# Mutating a nanobody against a DUF6794 protein

The starting design is a nanobody (VHH) with no reliably predicted way of sitting on its target, a DUF6794 domain-containing protein from Desulfobacterales. All structures and binding effects here are computed, not measured in a laboratory.

Target sequence: MIPKSIGIELPLTIDEAVTTILNDLPLLDRTRLSAMGSDELYLIDREIGSQIAKDFRLWNGNDILLSDCLVAAQKFDEPTDPTFVIIHAVWQKLQDTHVLRLVKS

Starting nanobody: QVQLVQSGGGLVQAGGSLRLSCAASVRFFSPNIMGWYRQAPGKQRELVADITSGGPPVYADSGKGRFTISRDNAKNTVYLQMNRLKPEDTAVYYCHAFVAGDEREYAWGQGTQVTVSS

Predicted complex (target, then binder):
Amino acid sequence: MIPKSIGIELPLTIDEAVTTILNDLPLLDRTRLSAMGSDELYLIDREIGSQIAKDFRLWNGNDILLSDCLVAAQKFDEPTDPTFVIIHAVWQKLQDTHVLRLVKS
Amino acid sequence: QVQLVQSGGGLVQAGGSLRLSCAASVRFFSPNIMGWYRQAPGKQRELVADITSGGPPVYADSGKGRFTISRDNAKNTVYLQMNRLKPEDTAVYYCHAFVAGDEREYAWGQGTQVTVSS
């Protein structure tokens, strides 16, 4: 159970989770992540996926976020870890950032 | 290792109902997620429904309102009640489960054919 009595708000959607991660991610790491191909994102999941799951209580009470990840996971052809879904969404947000795409186009 | 054994399925006429069952063989921990995917010929495998041990179920749009997922945590068994079946529901239905931990464990059932005739 996540103790809501201590005033900590957890992301309940993938969009909220992405915002939280991006706010905490140093600029250098954002640049490195943005430059990766989608086929490389499993490396990031291996490095920080368990910490993401812990920080967001994915396996300890945050069933709403977990359910959102399960819906989004269906766009992948294989069973996909909820943490990978979140990492992929962070990566996608960086691809969609207008400033970064203008520089590349 | 989590092993999943499915039962149910078969041939039914349009408008009919079927109930699928899937039991997880676990020793110590209930799966965090259990659910169902399906794959029609020539199509990608797609979500039907997922359920966590304590949260609300998740449904894909294709079966929403007609399909109900439920879970017996004591038996580590998940059920899919499929009502008002349509020929478009014809597919192989796969149970799946996920057990969280340092070694994340995924399992799939063997698949069961559901065929809905007009």
């Amino acid at each position: 159970m996540i103790p809501k009595s201590i005033g900590i708000e957890l992301p309940l959607t993938i969009d909220e989770a992405v915002t939280t991660i991006l706010n905490d991610l140093p600029l250098l790491d954002r640049t490195r992540l943005s430059a990766m191909g989608s086929d490389e994102l499993y490396l990031i999941d291996r490095e920080i996926g368990s910490q993401i799951a812990k920080d967001f209580r994915l396996w300890n009470g945050n069933d709403i976020l977990l359910s959102d990840c399960l819906v989004a996971a269906q766009k992948f052809d294989e069973p996909t870890d909820p943490t990978f879904v979140i990492i992929h969404a962070v990566w996608q947000k960086l691809q969609d950032t207008h400033v970064l795409r203008l520089v590349k186009s | 290792q989590v092993q999943l054994v499915q039962s149910g399925g078969g041939l039914v006429q349009a408008g009919g109902s079927l109930r699928l069952s899937c039991a997880a063989s676990v020793r110590f921990f209930s799966p965090n997620i259990m659910g169902w995917y399906r794959q029609a010929p020539g199509k990608q495998r797609e979500l039907v429904a997922d359920i966590t041990s304590g949260g609300p179920p998740v449904y894909a749009d294709s079966g929403k309102g007609r399909f109900t997922i439920s879970r017996d945590n004591a038996k580590n068994t998940v059920y899919l009640q499929m009502n008002r079946l349509k020929p478009e529901d014809t597919a192989v239905y796969y149970c799946h489960a996920f057990v969280a931990g340092d070694e994340r464990e995924y399992a799939w059932g063997q698949g069961t054919q559901v065929t809905v005739s007009s």

Numbering runs sequentially along each chain, not by an antibody scheme. Mutations are always in the nanobody, and each trial modifies the baseline, the best design so far.

## Trial 1: T52L and G55K

T52 and G55 lie in CDR2, with no assignable contacts. How does predicted binding shift, if at all, with T52L and G55K?

Result: It shifts downward, and the starting design stays. The added hydrophobic surface and positive charge yield no dependable pose, so contacts cannot explain the decline.

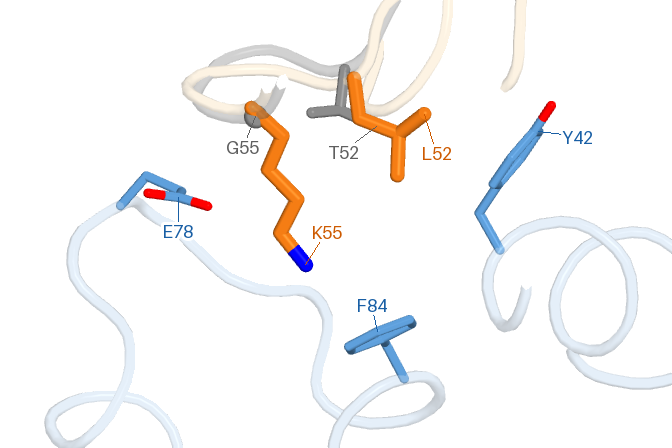
T52L and G55K near target Y42, E78 and F84, with old side chains gray, new ones orange and target residues blue. Throughout, dashed lines are the polar contacts of just the one model drawn; a bond that most other predictions lack is treated as absent in the text.

## Trial 2: Y106H

Y106, in CDR3, likewise has no established partner. Does Y106H bring about stronger predicted binding than the baseline's?

Result: Yes, much stronger, and it becomes the baseline. The nanobody now takes a definite position, with H106 resting against target P79 and hydrogen-bonding to D81. The smaller ring may fit this loop better than tyrosine does.

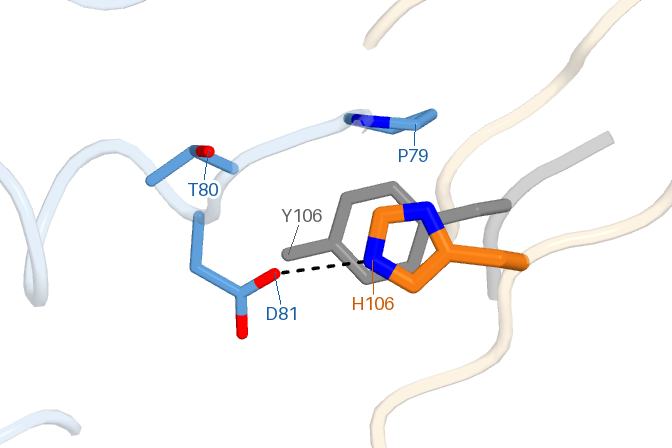
Y106H beside target P79, T80 and D81.

## Trial 3: G55N and H106G

G55 in CDR2 grazes target D63, while H106 engages target P79 and D81. Does predicted binding rise after G55N and H106G?

Result: No, it falls sharply, and both are dropped. The pose becomes uncertain. Losing the ring at 106 is a plausible cause, though G55N may contribute.

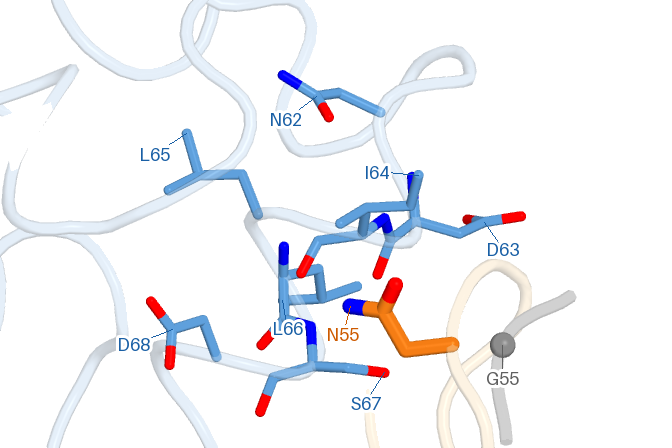
G55N, overlaid on the earlier pose, near target N62 through D68.

## Trial 4: G54S and D102E

G54 in CDR2 brushes target D63, and D102 in CDR3 just reaches target S50. How does modelled binding shift with G54S and D102E?

Result: It hardly shifts, so the baseline stays. S54 gains a hydrogen bond to target D63, while E102 still only skims target S50. The new bond may merely replace one with water.

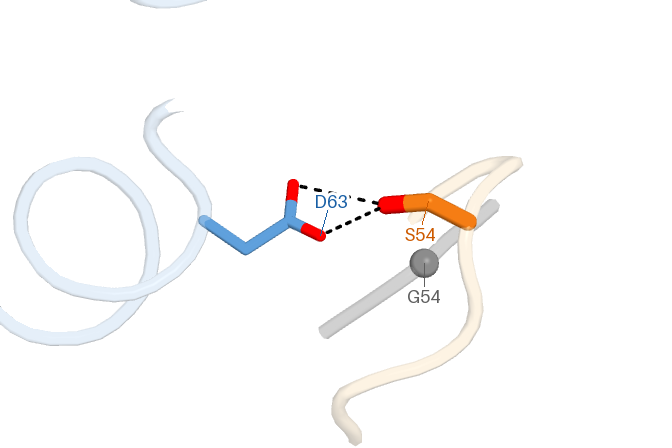
G54S beside target D63.

## Trial 5: G54S and H106F

G54 lightly touches target D63, and H106 meets target P79 and hydrogen-bonds to D81. Do G54S and H106F bring about stronger predicted binding?

Result: Yes, and both enter the baseline. F106 lies against target P79 and T80, nanobody R104 gains packing against target D81, and S54 only grazes target D63. Better packing may outweigh the lost histidine hydrogen bond, but neither mutation is tested alone.

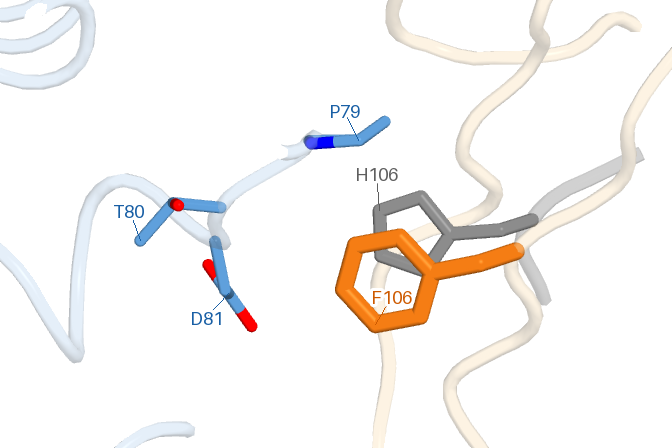
H106F beside target P79, T80 and D81.

## Trial 6: F29S and R104L

F29 in CDR1 has no consistent target contact. R104 in CDR3 forms salt bridges with target D45 and D81 and a hydrogen bond to T83. Does modelled binding rise after F29S and R104L?

Result: No, it falls steeply, and neither is kept. No clear pose remains, plausibly because leucine cannot pair with the aspartates.

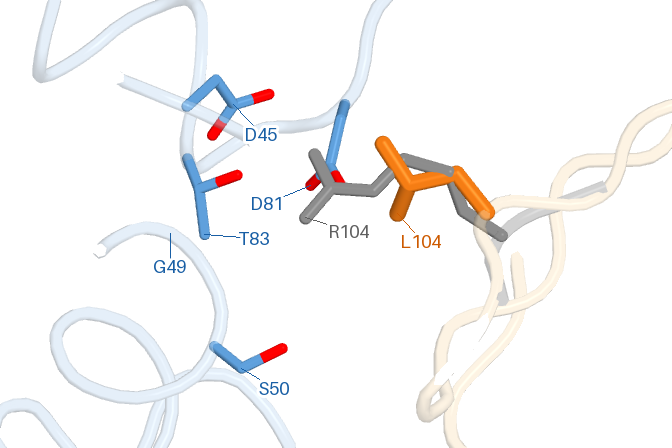
R104L, overlaid on the earlier pose, near target D45, D81 and T83.

## Trial 7: T52I and F106L

T52 rests against L66 on a target helix, and F106 against target P79 and T80. How does predicted binding shift with T52I and F106L?

Result: It shifts far downward, and the baseline stands. The placement is now unreliable. Leucine lacks phenylalanine's flat face, and isoleucine may crowd the helix; either could be responsible.

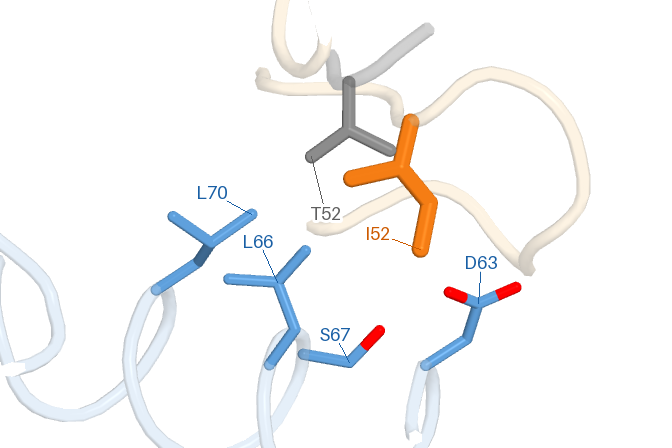
T52I near target D63, L66, S67 and L70.

## Trial 8: R104L

R104 links target D45, D81 and T83. Does R104L alone bring about stronger predicted binding?

Result: No, it weakens greatly, and R104 stays. The defined pose disappears even with F29 intact. This acidic patch probably needs arginine's positive charge and hydrogen-bond donors.

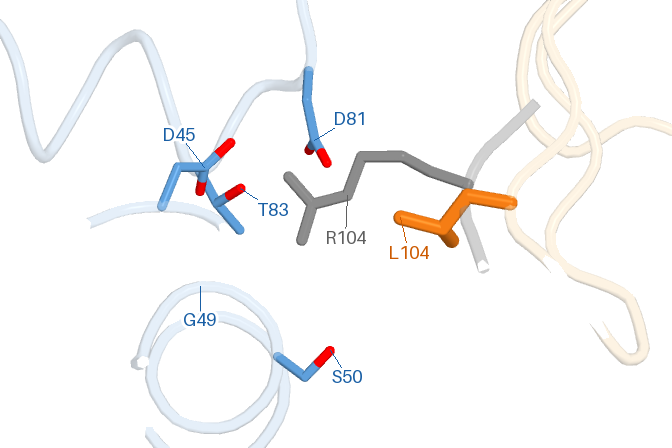
R104L, overlaid on the earlier pose, near target D45, G49, S50, D81 and T83.

## Trial 9: N32K and F106L

N32 in CDR1 sits against target W59, while F106 covers target P79 and T80. Does computed binding rise after N32K and F106L?

Result: No, it falls heavily, and both are discarded. The nanobody has no settled position. A second loss involving F106L suggests that the ring matters, although lysine may also fit poorly beside the tryptophan.

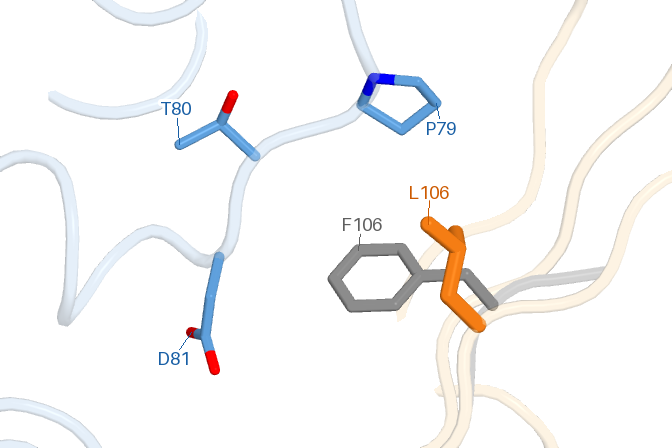
F106L beside target P79, T80 and D81.

## Trial 10: A100M and F106N

A100 in CDR3 touches target W59, and F106 contacts target P79 and T80. How does predicted binding shift with A100M and F106N?

Result: It shifts sharply downward, leaving the baseline unchanged. No trustworthy pose emerges. Methionine may be too long for alanine's space, or asparagine too small and polar to replace the ring.

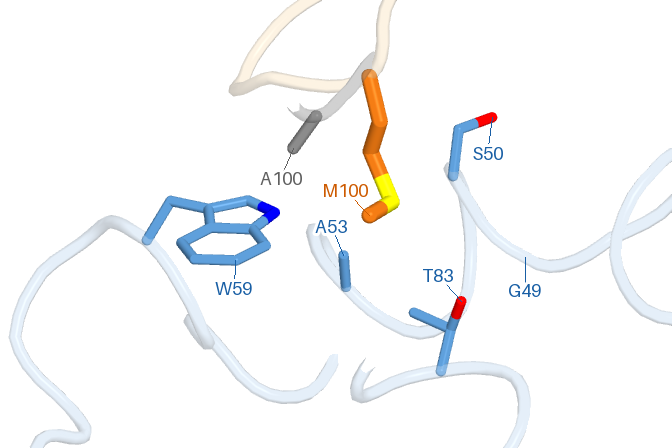
A100M near target G49, S50, A53, W59 and T83.

## Trial 11: D50I and F98L

D50 in CDR2 has no lasting target contact, whereas F98 in CDR3 lies against target W59 and D81. Do D50I and F98L bring about stronger modelled binding?

Result: No, it weakens greatly, and neither is retained. The pose is unresolved. Leucine may fill the ring's space poorly, or D50I may disturb the nanobody's own structure.

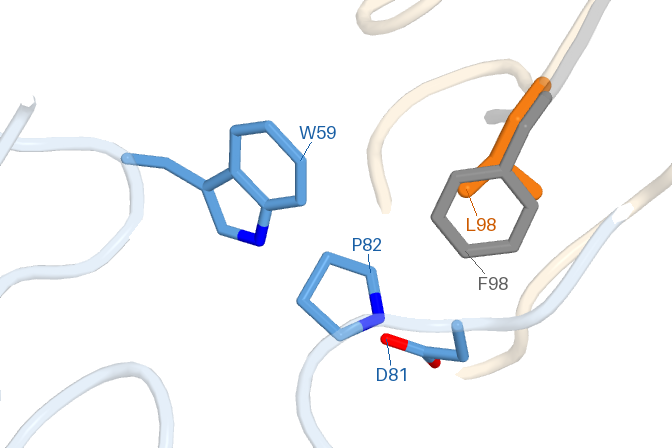
F98L, overlaid on the earlier pose, near target W59, D81 and P82.

## Trial 12: D50G and F98K

Again, D50 lacks a steady partner and F98 meets target W59 and D81. Does predicted binding rise after D50G and F98K?

Result: No, it falls far below the baseline, which stays. Lysine could in principle pair with target D81, yet no convincing pose forms. Lost aromatic packing or glycine's flexibility may explain this.

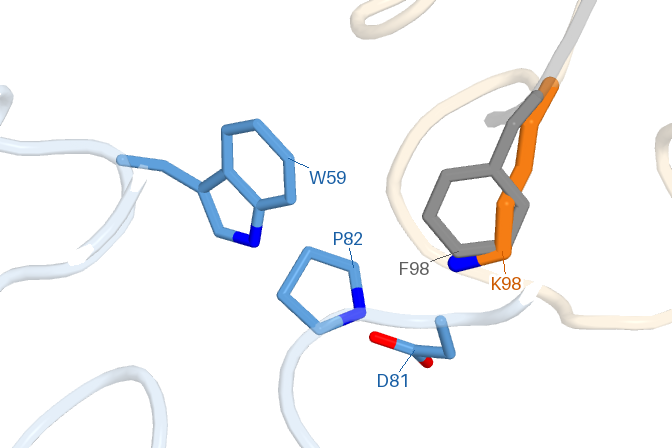
F98K, overlaid on the earlier pose, near target W59, D81 and P82.

## Trial 13: I33Q and T52Y

I33 in CDR1 nestles against target W59 and P82, and T52 against target L66. How does computed binding shift with I33Q and T52Y?

Result: It shifts steeply downward, and both are dropped. The docking becomes uncertain. Glutamine may be too polar for its hydrophobic neighbors, or tyrosine too bulky beside the helix.

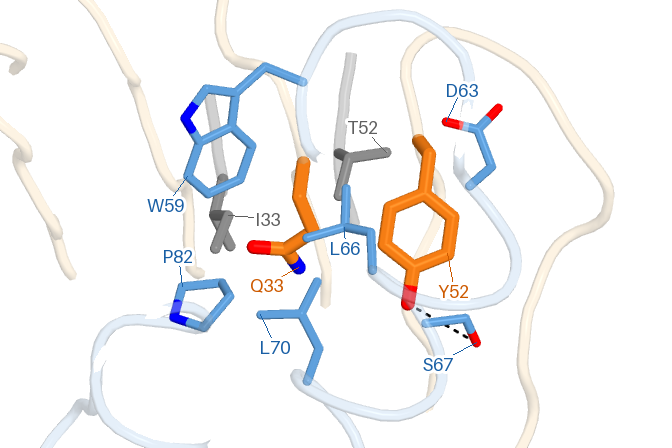
T52Y and I33Q near target W59, D63, L66, S67, L70 and P82.

## Trial 14: N32I

N32 rests against target W59. Does N32I bring about stronger predicted binding?

Result: No, it weakens greatly, and N32 stays. I32 touches target W59 and L66, and nanobody I33, F98 and F106 gain contacts with target L70, P82 and D81, respectively. However, I33 leaves target W59, nanobody H96 leaves target P79, and D102 loses a hydrogen bond to target S50. The branched side chain seems to rearrange the interface at a cost the new contacts do not repay.

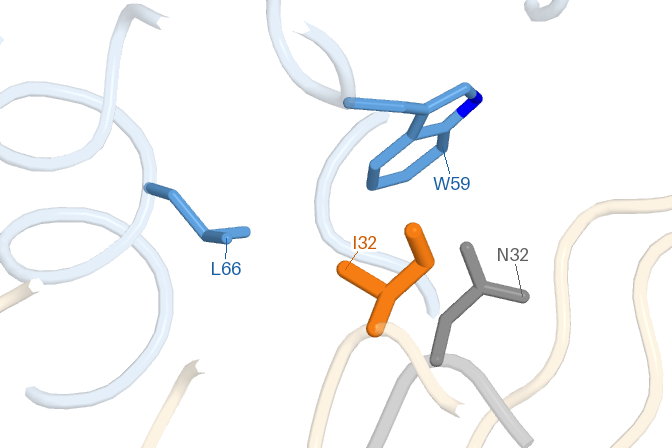
N32I beside target W59 and L66.

## Trial 15: F98L and D102P

F98 contacts target W59 and D81, and D102 hydrogen-bonds to target S50. Does modelled binding rise after F98L and D102P?

Result: No, it falls sharply, and the baseline holds. L98 reaches target D81 but not W59, and P102 only brushes target S50. Proline lacks both a carboxylate and a backbone NH, so lost hydrogen bonding may compound the lost packing.

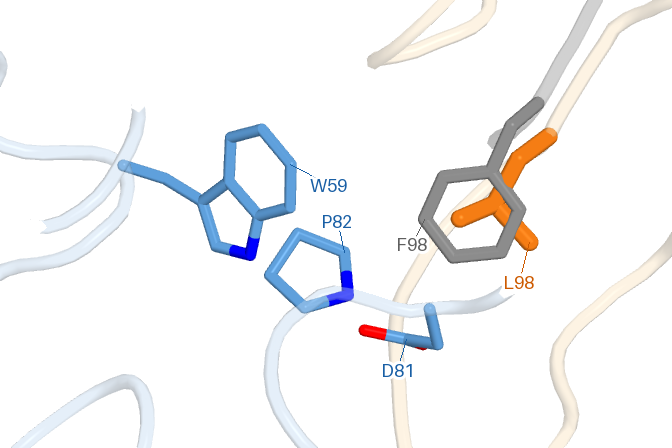
F98L beside target W59, D81 and P82.

## Trial 16: A100F

A100 sits against target W59. How does predicted binding shift with A100F?

Result: It shifts far downward, and alanine stays. No reliable pose survives. As with methionine in trial 10, there is probably too little room for a large side chain.

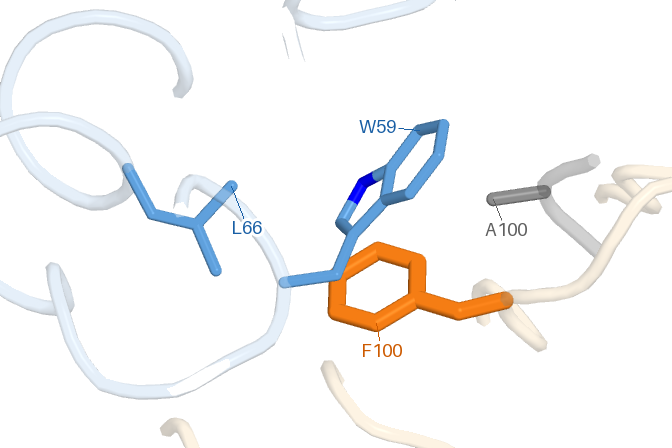
A100F near target W59 and L66.

## Trial 17: P56I and P57T

In CDR2, P56 skims target D63 and S67, while P57 has no regular target contact. Do P56I and P57T bring about stronger predicted binding?

Result: Yes, and both are kept. I56 fits against target D63, L66 and S67, while T57 has no steady partner. Isoleucine may cover the helix better, though replacing the prolines could also let the loop adjust.

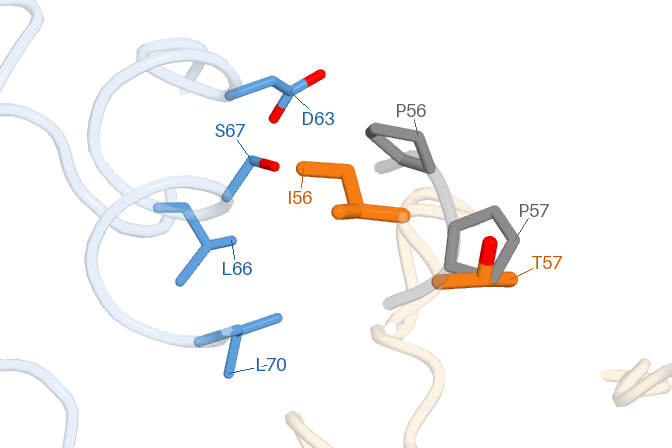
P56I and P57T near target D63, L66, S67 and L70.

## What this target wants from a binder

The best design comes from trial 17 and carries G54S, P56I, P57T and Y106F relative to the start. It has a confidently modelled interface and far better predicted binding than the starting design.

Final nanobody: QVQLVQSGGGLVQAGGSLRLSCAASVRFFSPNIMGWYRQAPGKQRELVADITSSGITVYADSGKGRFTISRDNAKNTVYLQMNRLKPEDTAVYYCHAFVAGDEREFAWGQGTQVTVSS

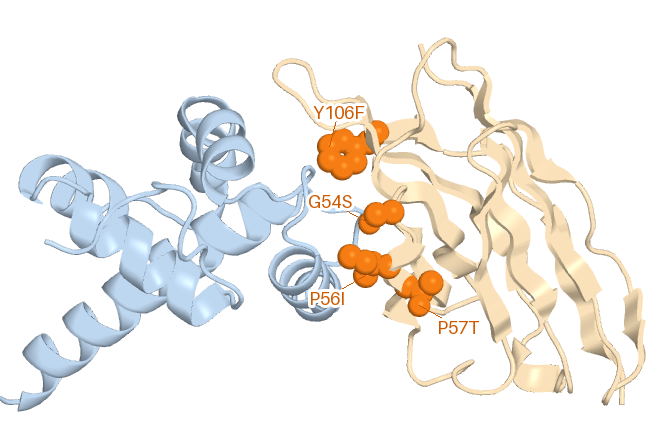
The final complex, with the target pale blue, the nanobody pale orange and side chains that differ from the start as orange spheres.

At the target's E78–D81 loop, the predictions favor a ring without tyrosine's hydroxyl at nanobody position 106, either phenylalanine or histidine. Nanobody Y37, H96 and W108 join it around target P79. They also favor arginine at 104, bridging target D45 and D81, with nanobody D102 hydrogen-bonding to target S50.

Around target W59, they favor polar N32 and small A100 in the nanobody and, on evidence from paired mutations only, hydrophobic I33 and F98. Along the target's D63–Q74 helix, the favored design packs with L47, T52, I56 and V58 and offers a hydrogen bond from S54.

The predictions argue against leucine at 104, bulk at 100 and isoleucine at 32. Less conclusively, they also disfavor enlarging position 52 or removing the rings at 98 and 106.